# Mutations in a nanobody designed against a Mesorhizobium DUF982 protein

The target was a DUF982 domain-containing protein from Mesorhizobium, and the sequence used may represent one domain of it. The binder was a 117-residue nanobody (VHH).

Target sequence: MTLARCRKVARPTGAHHGPSNLHPSSARLPPTHWFSPPVPVSGEQTGMTHMVNTVEAASEHLLQWTKRGPKWNQAVRACMAALADQATPQEVRRCFRLAAMEEGKLVGAAEKA

Starting nanobody: QVQLVESGGGLVQPGGSLRLSCAASRSISDALVVGWYRQAPGKERESVASHLLGGITYYADSVKGRFTISRDNAKNTVYLQMNSLKPEDTAVYYCTTLGADEEASSWGQGTQVTVSS

Co-folded model of the target and the binder:
Amino acid sequence: MTLARCRKVARPTGAHHGPSNLHPSSARLPPTHWFSPPVPVSGEQTGMTHMVNTVEAASEHLLQWTKRGPKWNQAVRACMAALADQATPQEVRRCFRLAAMEEGKLVGAAEKA
Amino acid sequence: QVQLVESGGGLVQPGGSLRLSCAASRSISDALVVGWYRQAPGKERESVASHLLGGITYYADSVKGRFTISRDNAKNTVYLQMNSLKPEDTAVYYCTTLGADEEASSWGQGTQVTVSS
Repeated sequence: MTLARCRKVARPTGAHHGPSNLHPSSARLPPTHWFSPPVPVSGEQTGMTHMVNTVEAASEHLLQWTKRGPKWNQAVRACMAALADQATPQEVRRCFRLAAMEEGKLVGAAEKA
Repeated sequence: QVQLVESGGGLVQPGGSLRLSCAASRSISDALVVGWYRQAPGKERESVASHLLGGITYYADSVKGRFTISRDNAKNTVYLQMNSLKPEDTAVYYCTTLGADEEASSWGQGTQVTVSS
């Protein structure tokens, strides 16, 4: 089955020089799946821009959208894979940006592009 | 290809409740997205509730707090519990899924919900 492709990031983002001295007695919250730079998407109200920078936030926007075309399908798959630690958050960013363009929600790409 | 059959629609008074069911012809345990859309006459369809496998759930603002999506993987069924129904909820409700091996979402035929005195 041929899927339209979001190009994978060639190099994994392994630059967590994570600070990481966990306190021995503290429970540590699970990390959110961050990516950078944020993807700017419009909200329902004109002039509202949401700066999406996590897989979790990207998933919420995808599920609101209604066109659900090929780029949407790829972004959903990327989100699922990343939440299972089988893809990187940066791969999600690339796919999500394309899905936002497909839905007509990407700020800075709509009328000017 | 997954076949989806919606049921549980009907006529209900304002303030009432309905539970919609969506029976799938195959396992949905690995479906990446399950969800419900609705379309009222003369309006565009809208996403009402959707669940991404792994715990992310979306509800439209107009139904938040009143509707609950759920799935029962053992029964291959997706549910939409609809409480405190309003006339504005009158629409055809469609179940949708995106299977792990599918290029496109599957859609049911829809079930009519009518909220009226």

The site comprised a helical surface between target Glu56 and Leu83, an intervening loop from Trp65 to Gly69, and the loop residue Glu44. Numbering is sequential along each chain and follows no antibody scheme.

All structures and binding effects were model predictions, and experiments might disagree. Each candidate was built on, and compared with, the best design so far, termed the baseline.

## S50Y, L53M and E103Y

The predicted effect of S50Y, L53M and E103Y on binding was strongly negative. In the starting nanobody, Ser50 touched target Leu63 and hydrogen-bonded to Arg68, Leu53 lay against target Met80, and the Glu103 backbone bonded to target Asn73. The variant could not be placed reliably, leaving the cause unresolved.

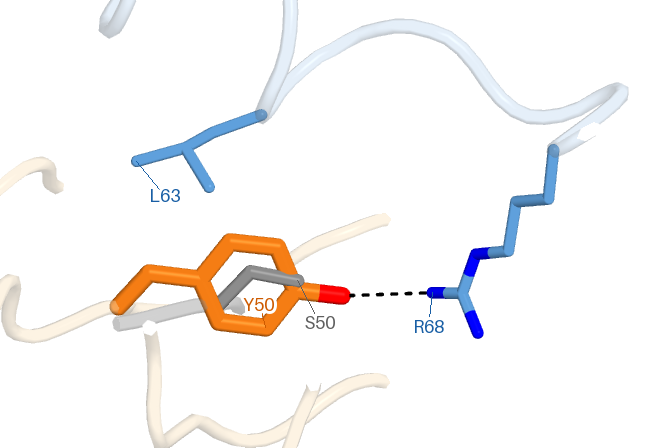
S50Y near target Leu63 and Arg68, with the old side chain gray, the new one orange and target residues blue. These views use one predicted model apiece and draw its polar contacts as dashes; the discussion ignores those that don't recur across predictions.

## Y58H

Incorporating Y58H was predicted to reduce affinity sharply. Like the tyrosine it replaced in CDR2, histidine rested against target Leu63 and Gln64, so the contacts did not explain the loss.

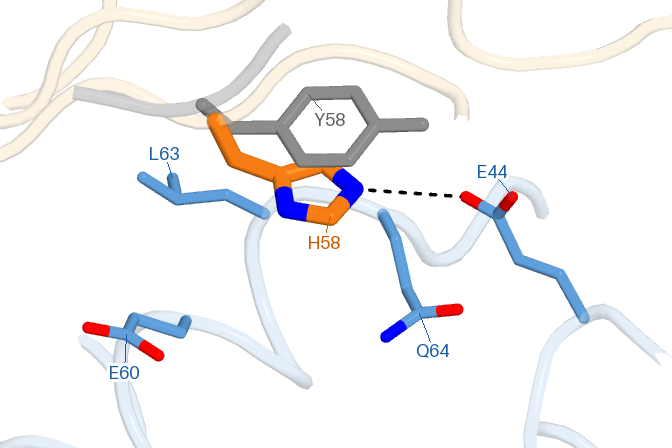
Y58H with target Glu44, Glu60, Leu63 and Gln64.

## S105E

The S105E variant's affinity was estimated to exceed the baseline's. In CDR3, serine had only grazed target Trp72, whereas glutamate packed against target Arg68 and formed a salt bridge with it. This charge pairing probably outweighed reduced packing by binder Val33 and the approach of binder Asp61 to the similarly charged target Glu44. S105E was carried forward.

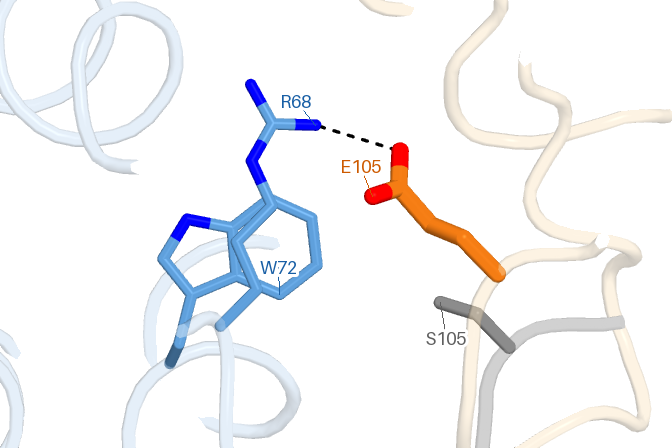
S105E with target Arg68 and Trp72.

## I56H and E103L

I56H and E103L together had a large negative effect on predicted binding. Ile56 in CDR2 had packed against target Ser59, Glu60 and Leu63; histidine met only Glu56 and Glu60. Leu103 preserved the backbone hydrogen bond to target Asn73. Lost hydrophobic contact at position 56 was a plausible cause, although the mutations were not separated.

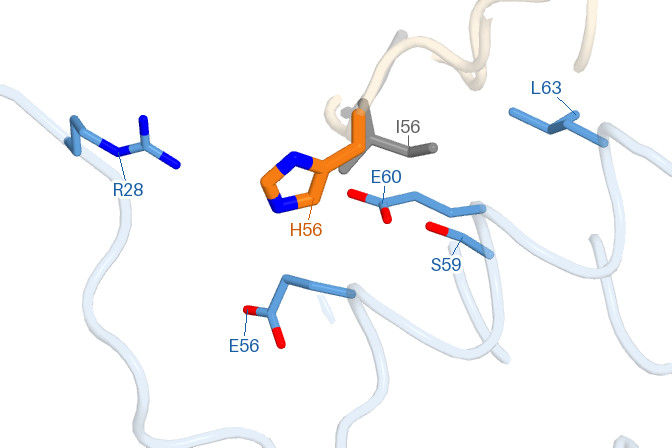
I56H with target Arg28, Glu56, Ser59, Glu60 and Leu63.

## G54P and A104R

Introducing G54P and A104R was expected to boost affinity. Neither original residue had a persistent target contact. Pro54 in CDR2 settled against target Met80 and Leu83, while Arg104 in CDR3 merely brushed Asn73. Binder Leu52 also reached target Leu63, although binder Ser50 lost its hydrogen bond to Arg68. The added nonpolar packing may have helped, but neither mutation was tested alone. Both entered the baseline.

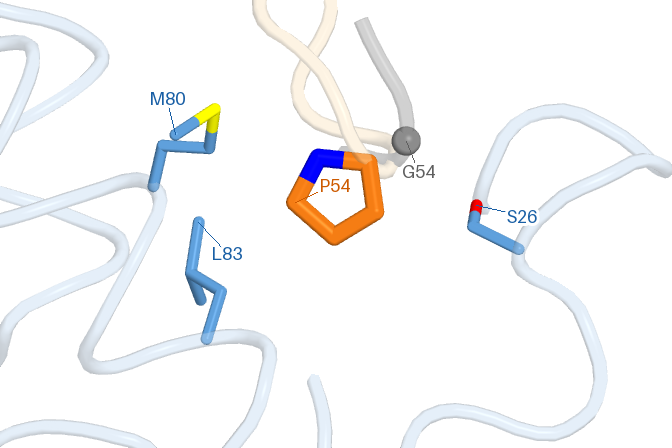
G54P with target Ser26, Met80 and Leu83.

## I56T

The estimated affinity of the I56T variant fell far below the baseline's. Isoleucine had contacted target Glu56, Ser59 and Leu83. Threonine hydrogen-bonded to Ser59 and touched Glu60 but did not reach Leu83, and binder Gly99 lost its backbone bond to target Arg77. The new hydrogen bond apparently could not replace a larger hydrophobic side chain.

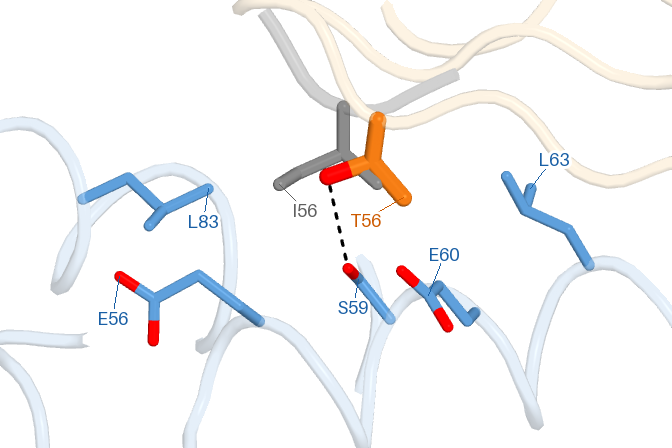
I56T with target Glu56, Ser59, Glu60, Leu63 and Leu83.

## L52E and L98S

The computed effect of L52E and L98S on binding was severely negative. Leu52 in CDR2 had packed against target Leu63, and Leu98 in CDR3 against Trp72. No dependable binding pose emerged. Placing charged or polar groups against these nonpolar residues was a likely liability.

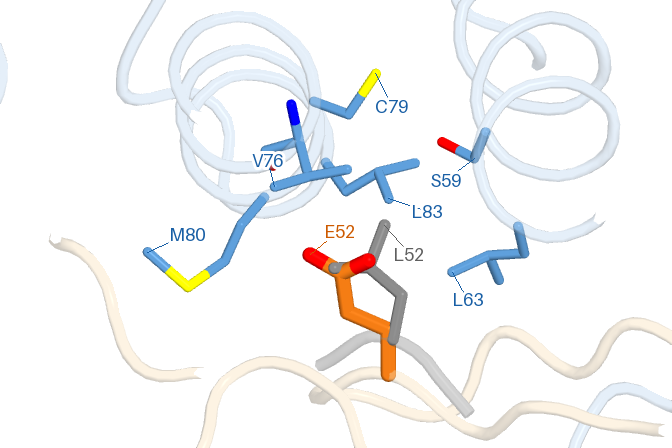
L52E, with the variant laid onto the earlier pose, beside target Ser59, Leu63, Val76, Cys79, Met80 and Leu83.

## V33D, S50N and R104M

Incorporating V33D, S50N and R104M was predicted to weaken binding greatly. Val33 in CDR1 and Ser50 in CDR2 had both contacted target Leu63, while Arg104 had been peripheral. The variant's position on the target was uncertain. Burying aspartate beside a leucine would be costly, though the other mutations may have contributed.

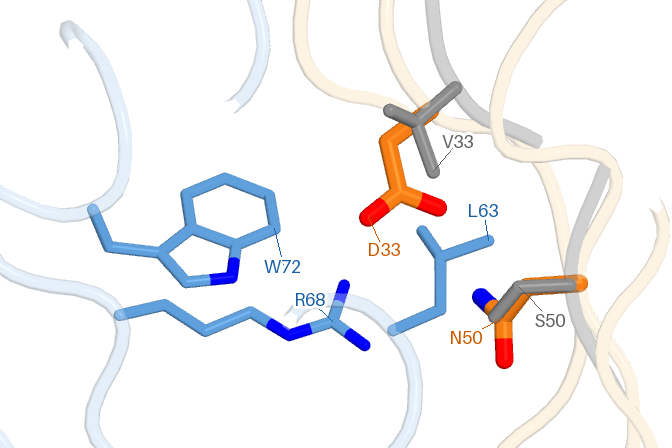
V33D and S50N, with the variant laid onto the earlier pose, beside target Leu63, Arg68 and Trp72.

## L32I, A100P and E102Q

The variant carrying L32I, A100P and E102Q had a higher estimated affinity than the baseline. Each new residue kept its predecessor's contacts: Ile32 packed against target Arg77 and Met80, the Pro100 backbone bonded to Arg77, and the Gln102 backbone to Asn73 and Arg77. Binder Val33 regained target Val76, while binder Gly99 lost its bond to Arg77. Proline might have stiffened CDR3, but the contacts offered no clear explanation. All three mutations were retained.

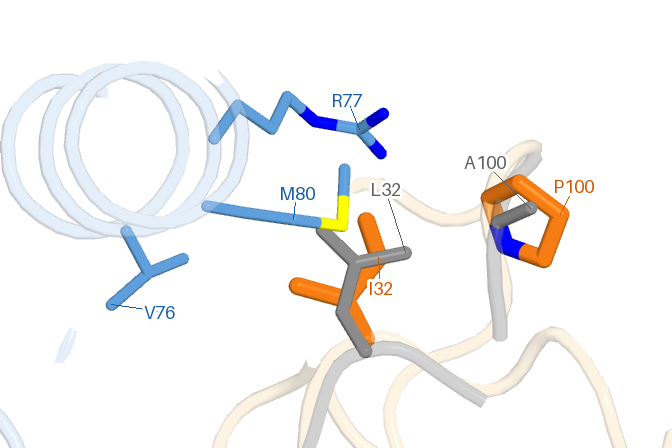
L32I and A100P with target Val76, Arg77 and Met80.

## L52W

The effect of L52W on modelled binding was strongly negative. Leucine had touched only target Leu63, whereas tryptophan also reached Ser59, Val76, Cys79 and Leu83. However, binder Val33 lost target Val76, and binder Ile56 lost Ser59 and Leu83. The bulky ring appeared to gain its contacts at its neighbors' expense.

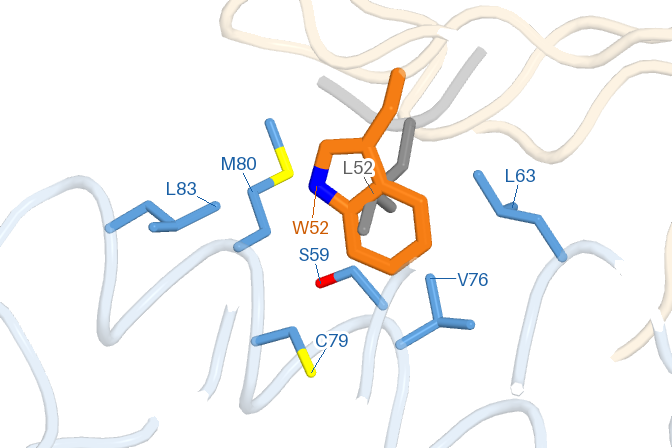
L52W with target Ser59, Leu63, Val76, Cys79, Met80 and Leu83.

## S50D, L53W and Y58F

Adding S50D, L53W and Y58F was expected to lower affinity substantially. Asp50 gained a salt bridge with target Arg68, and Trp53 extended beyond Met80 to target His16, Leu83 and Ala84. Phe58 lacked the hydroxyl with which tyrosine bonded to target Glu44 in this baseline. The pose shifted, costing framework Tyr37 its packing on target Thr66 and Arg68, and framework Ser47 its bond to the target Leu63 backbone. These losses may have outweighed the gains.

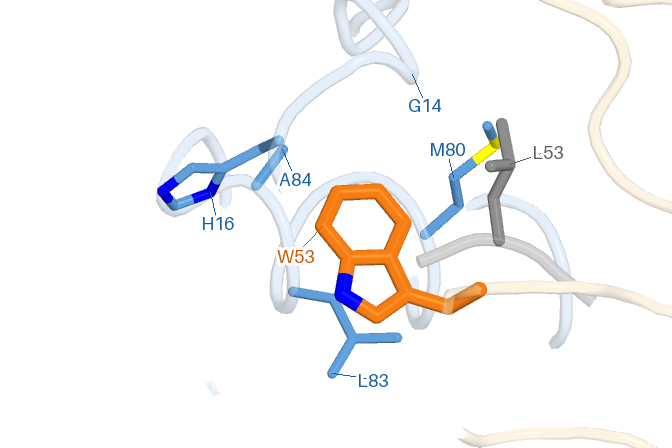
L53W, with the old binder laid onto the new pose, beside target Gly14, His16, Met80, Leu83 and Ala84.

## P54G, Q102E and E105S

With P54G, Q102E and E105S, estimated affinity was lower than the baseline's. These reversions removed most of position 54's packing on target Met80 and Leu83, position 102's backbone bond to target Asn73, and position 105's salt bridge with target Arg68. Hydrogen bonds regained by binder Tyr37 and Gly99 apparently did not compensate.

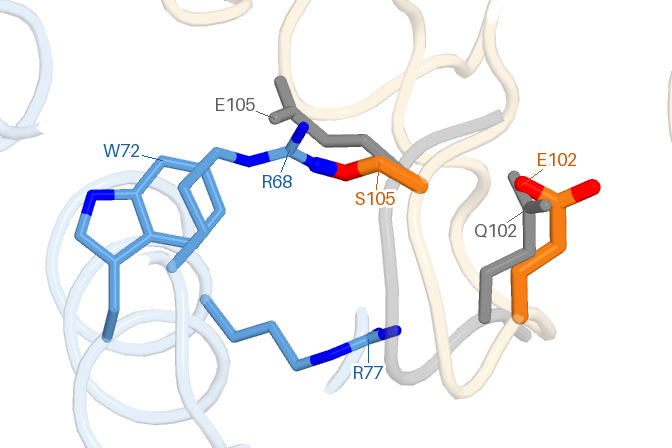
Q102E and E105S, with the old binder laid onto the new pose, beside target Arg68, Trp72 and Arg77.

## L52W and E105K

L52W with E105K had a large negative effect on predicted binding. The nanobody adopted a different pose, in which Trp52 left target Leu63 for Glu56, Ser59, Glu60 and Leu83. Lys105 made a backbone hydrogen bond with target Thr66 but replaced the Arg68 salt bridge with an encounter between positive charges. Because L52W alone had fared poorly, the lysine's share was unclear.

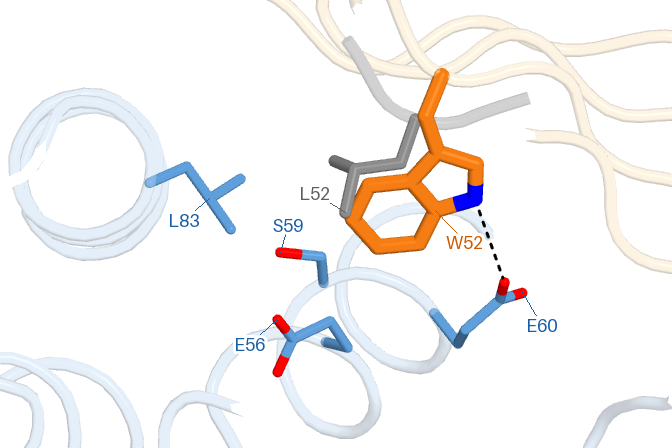
L52W, with the old binder laid onto the new pose, beside target Glu56, Ser59, Glu60 and Leu83.

## I56T in the updated baseline

Incorporating I56T into this baseline was predicted to reduce affinity, though less sharply than before. Threonine touched target Ser59 and Glu60 but lost Glu56 and Leu83, and binder Leu53 came away from target Met80. This again suggested that isoleucine's nonpolar reach mattered.

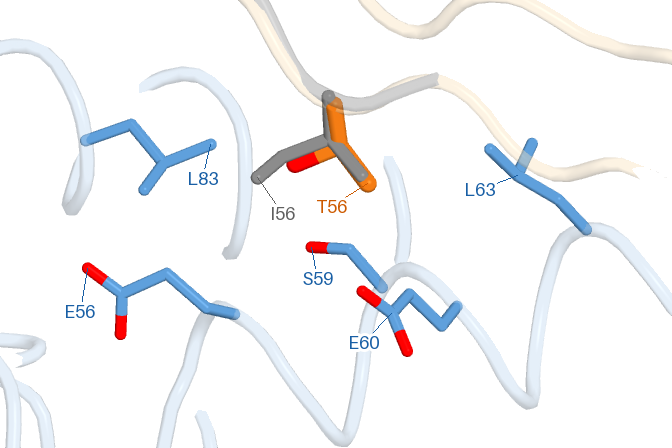
I56T with target Glu56, Ser59, Glu60, Leu63 and Leu83.

## V33A, L53F and E105P

The affinity estimated for V33A, L53F and E105P combined was far below the baseline's. Ala33 gave up valine's packing on target Leu63 and Val76, and Pro105 exchanged the Arg68 salt bridge for contact with target Trp72. Phe53 stayed on target Met80, but binder Pro54 left it. Both reduced hydrophobic packing and the lost charge pair could have contributed.

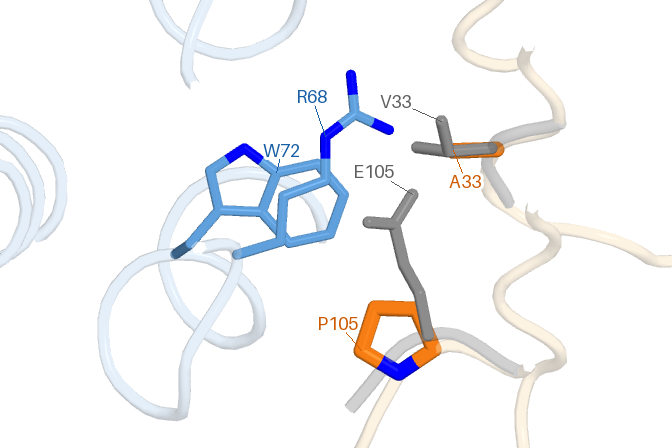
E105P and V33A, with the old binder laid onto the new pose, beside target Arg68 and Trp72.

## I32M, S50Q and Y58N

The computed effect of I32M, S50Q and Y58N on binding was strongly negative. Met32 preserved isoleucine's contacts, Gln50 added a hydrogen bond to target Arg68, and Asn58 bonded to the target Glu60 backbone instead of Glu44. Meanwhile, binder Val33 lost target Val76 and binder Pro54 lost Met80. The new polar contacts seemingly did not offset the looser packing.

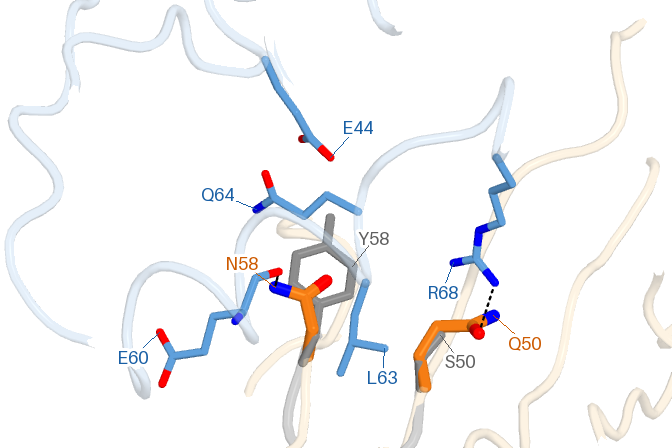
Y58N and S50Q with target Glu44, Glu60, Leu63, Gln64 and Arg68.

## I32V, Y58T and D101K

Introducing I32V, Y58T and D101K was expected to lower affinity. The shorter Val32 kept target Met80 but lost Arg77. Thr58 touched target Glu60 and Leu63 but lost Gln64 and the hydrogen bond to Glu44. Position 101 only skimmed target Arg77 with either charge. Framework Tyr37 and Ser47 also lost packing, so a thinner interface was a plausible explanation.

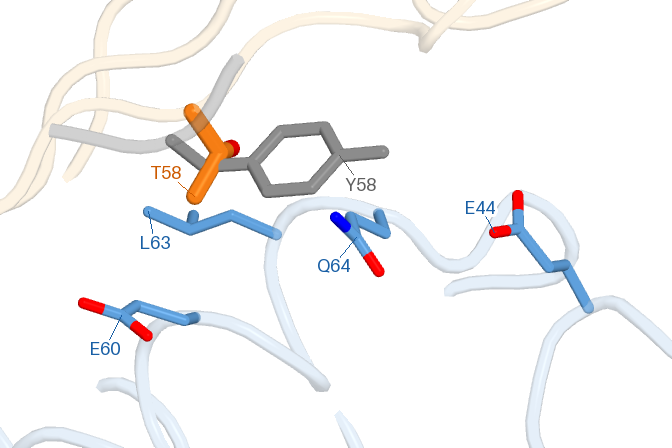
Y58T with target Glu44, Glu60, Leu63 and Gln64.

## The resulting design

The best design combined L32I, G54P, A100P, E102Q, A104R and S105E. Its predicted binding was far better than that of the starting nanobody, and its interface was modelled with confidence.

Final sequence: QVQLVESGGGLVQPGGSLRLSCAASRSISDAIVVGWYRQAPGKERESVASHLLPGITYYADSVKGRFTISRDNAKNTVYLQMNSLKPEDTAVYYCTTLGPDQERESWGQGTQVTVSS

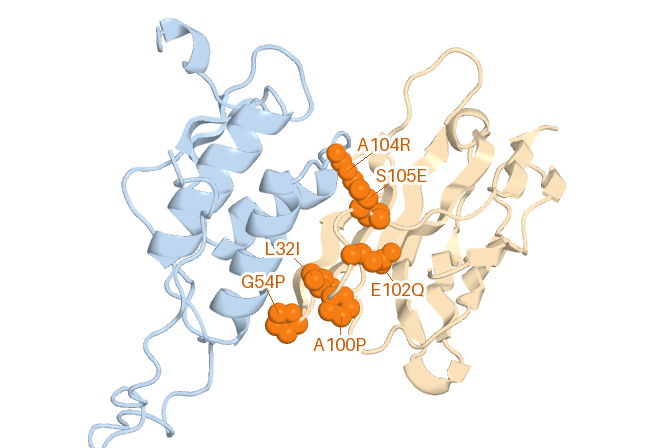
The final complex, with the target pale blue, the binder pale orange and side chains differing from the start as orange spheres.

## What the predictions favored at this site

The predictions favored moderately sized nonpolar side chains over target Leu63, Trp72, Val76, Met80 and Leu83, supplied by binder Ile32, Val33, Leu52, Leu53, Pro54, Ile56 and Leu98. Single mutations argued against the bulk of tryptophan at 52 and the smaller, polar threonine at 56. Evidence against charge at 33 and 52 came only from combinations.

Around this patch, the predictions favored glutamate at binder position 105, paired with target Arg68, and tyrosine at 58, against target Leu63 and Gln64 and bonded to Glu44. Every candidate replacing Tyr58 or Ser50 fared worse, although Ser50 was never changed alone. The backbone of CDR3 positions 100, 102 and 103 engaged target Asn73 and Arg77, while framework Tyr37 and Ser47 held target Thr66 and Arg68, and Leu63 and Gln64, respectively. Overall, the predictions favored preserving this arrangement and avoiding extra bulk or polar contacts that came at the cost of neighboring packing.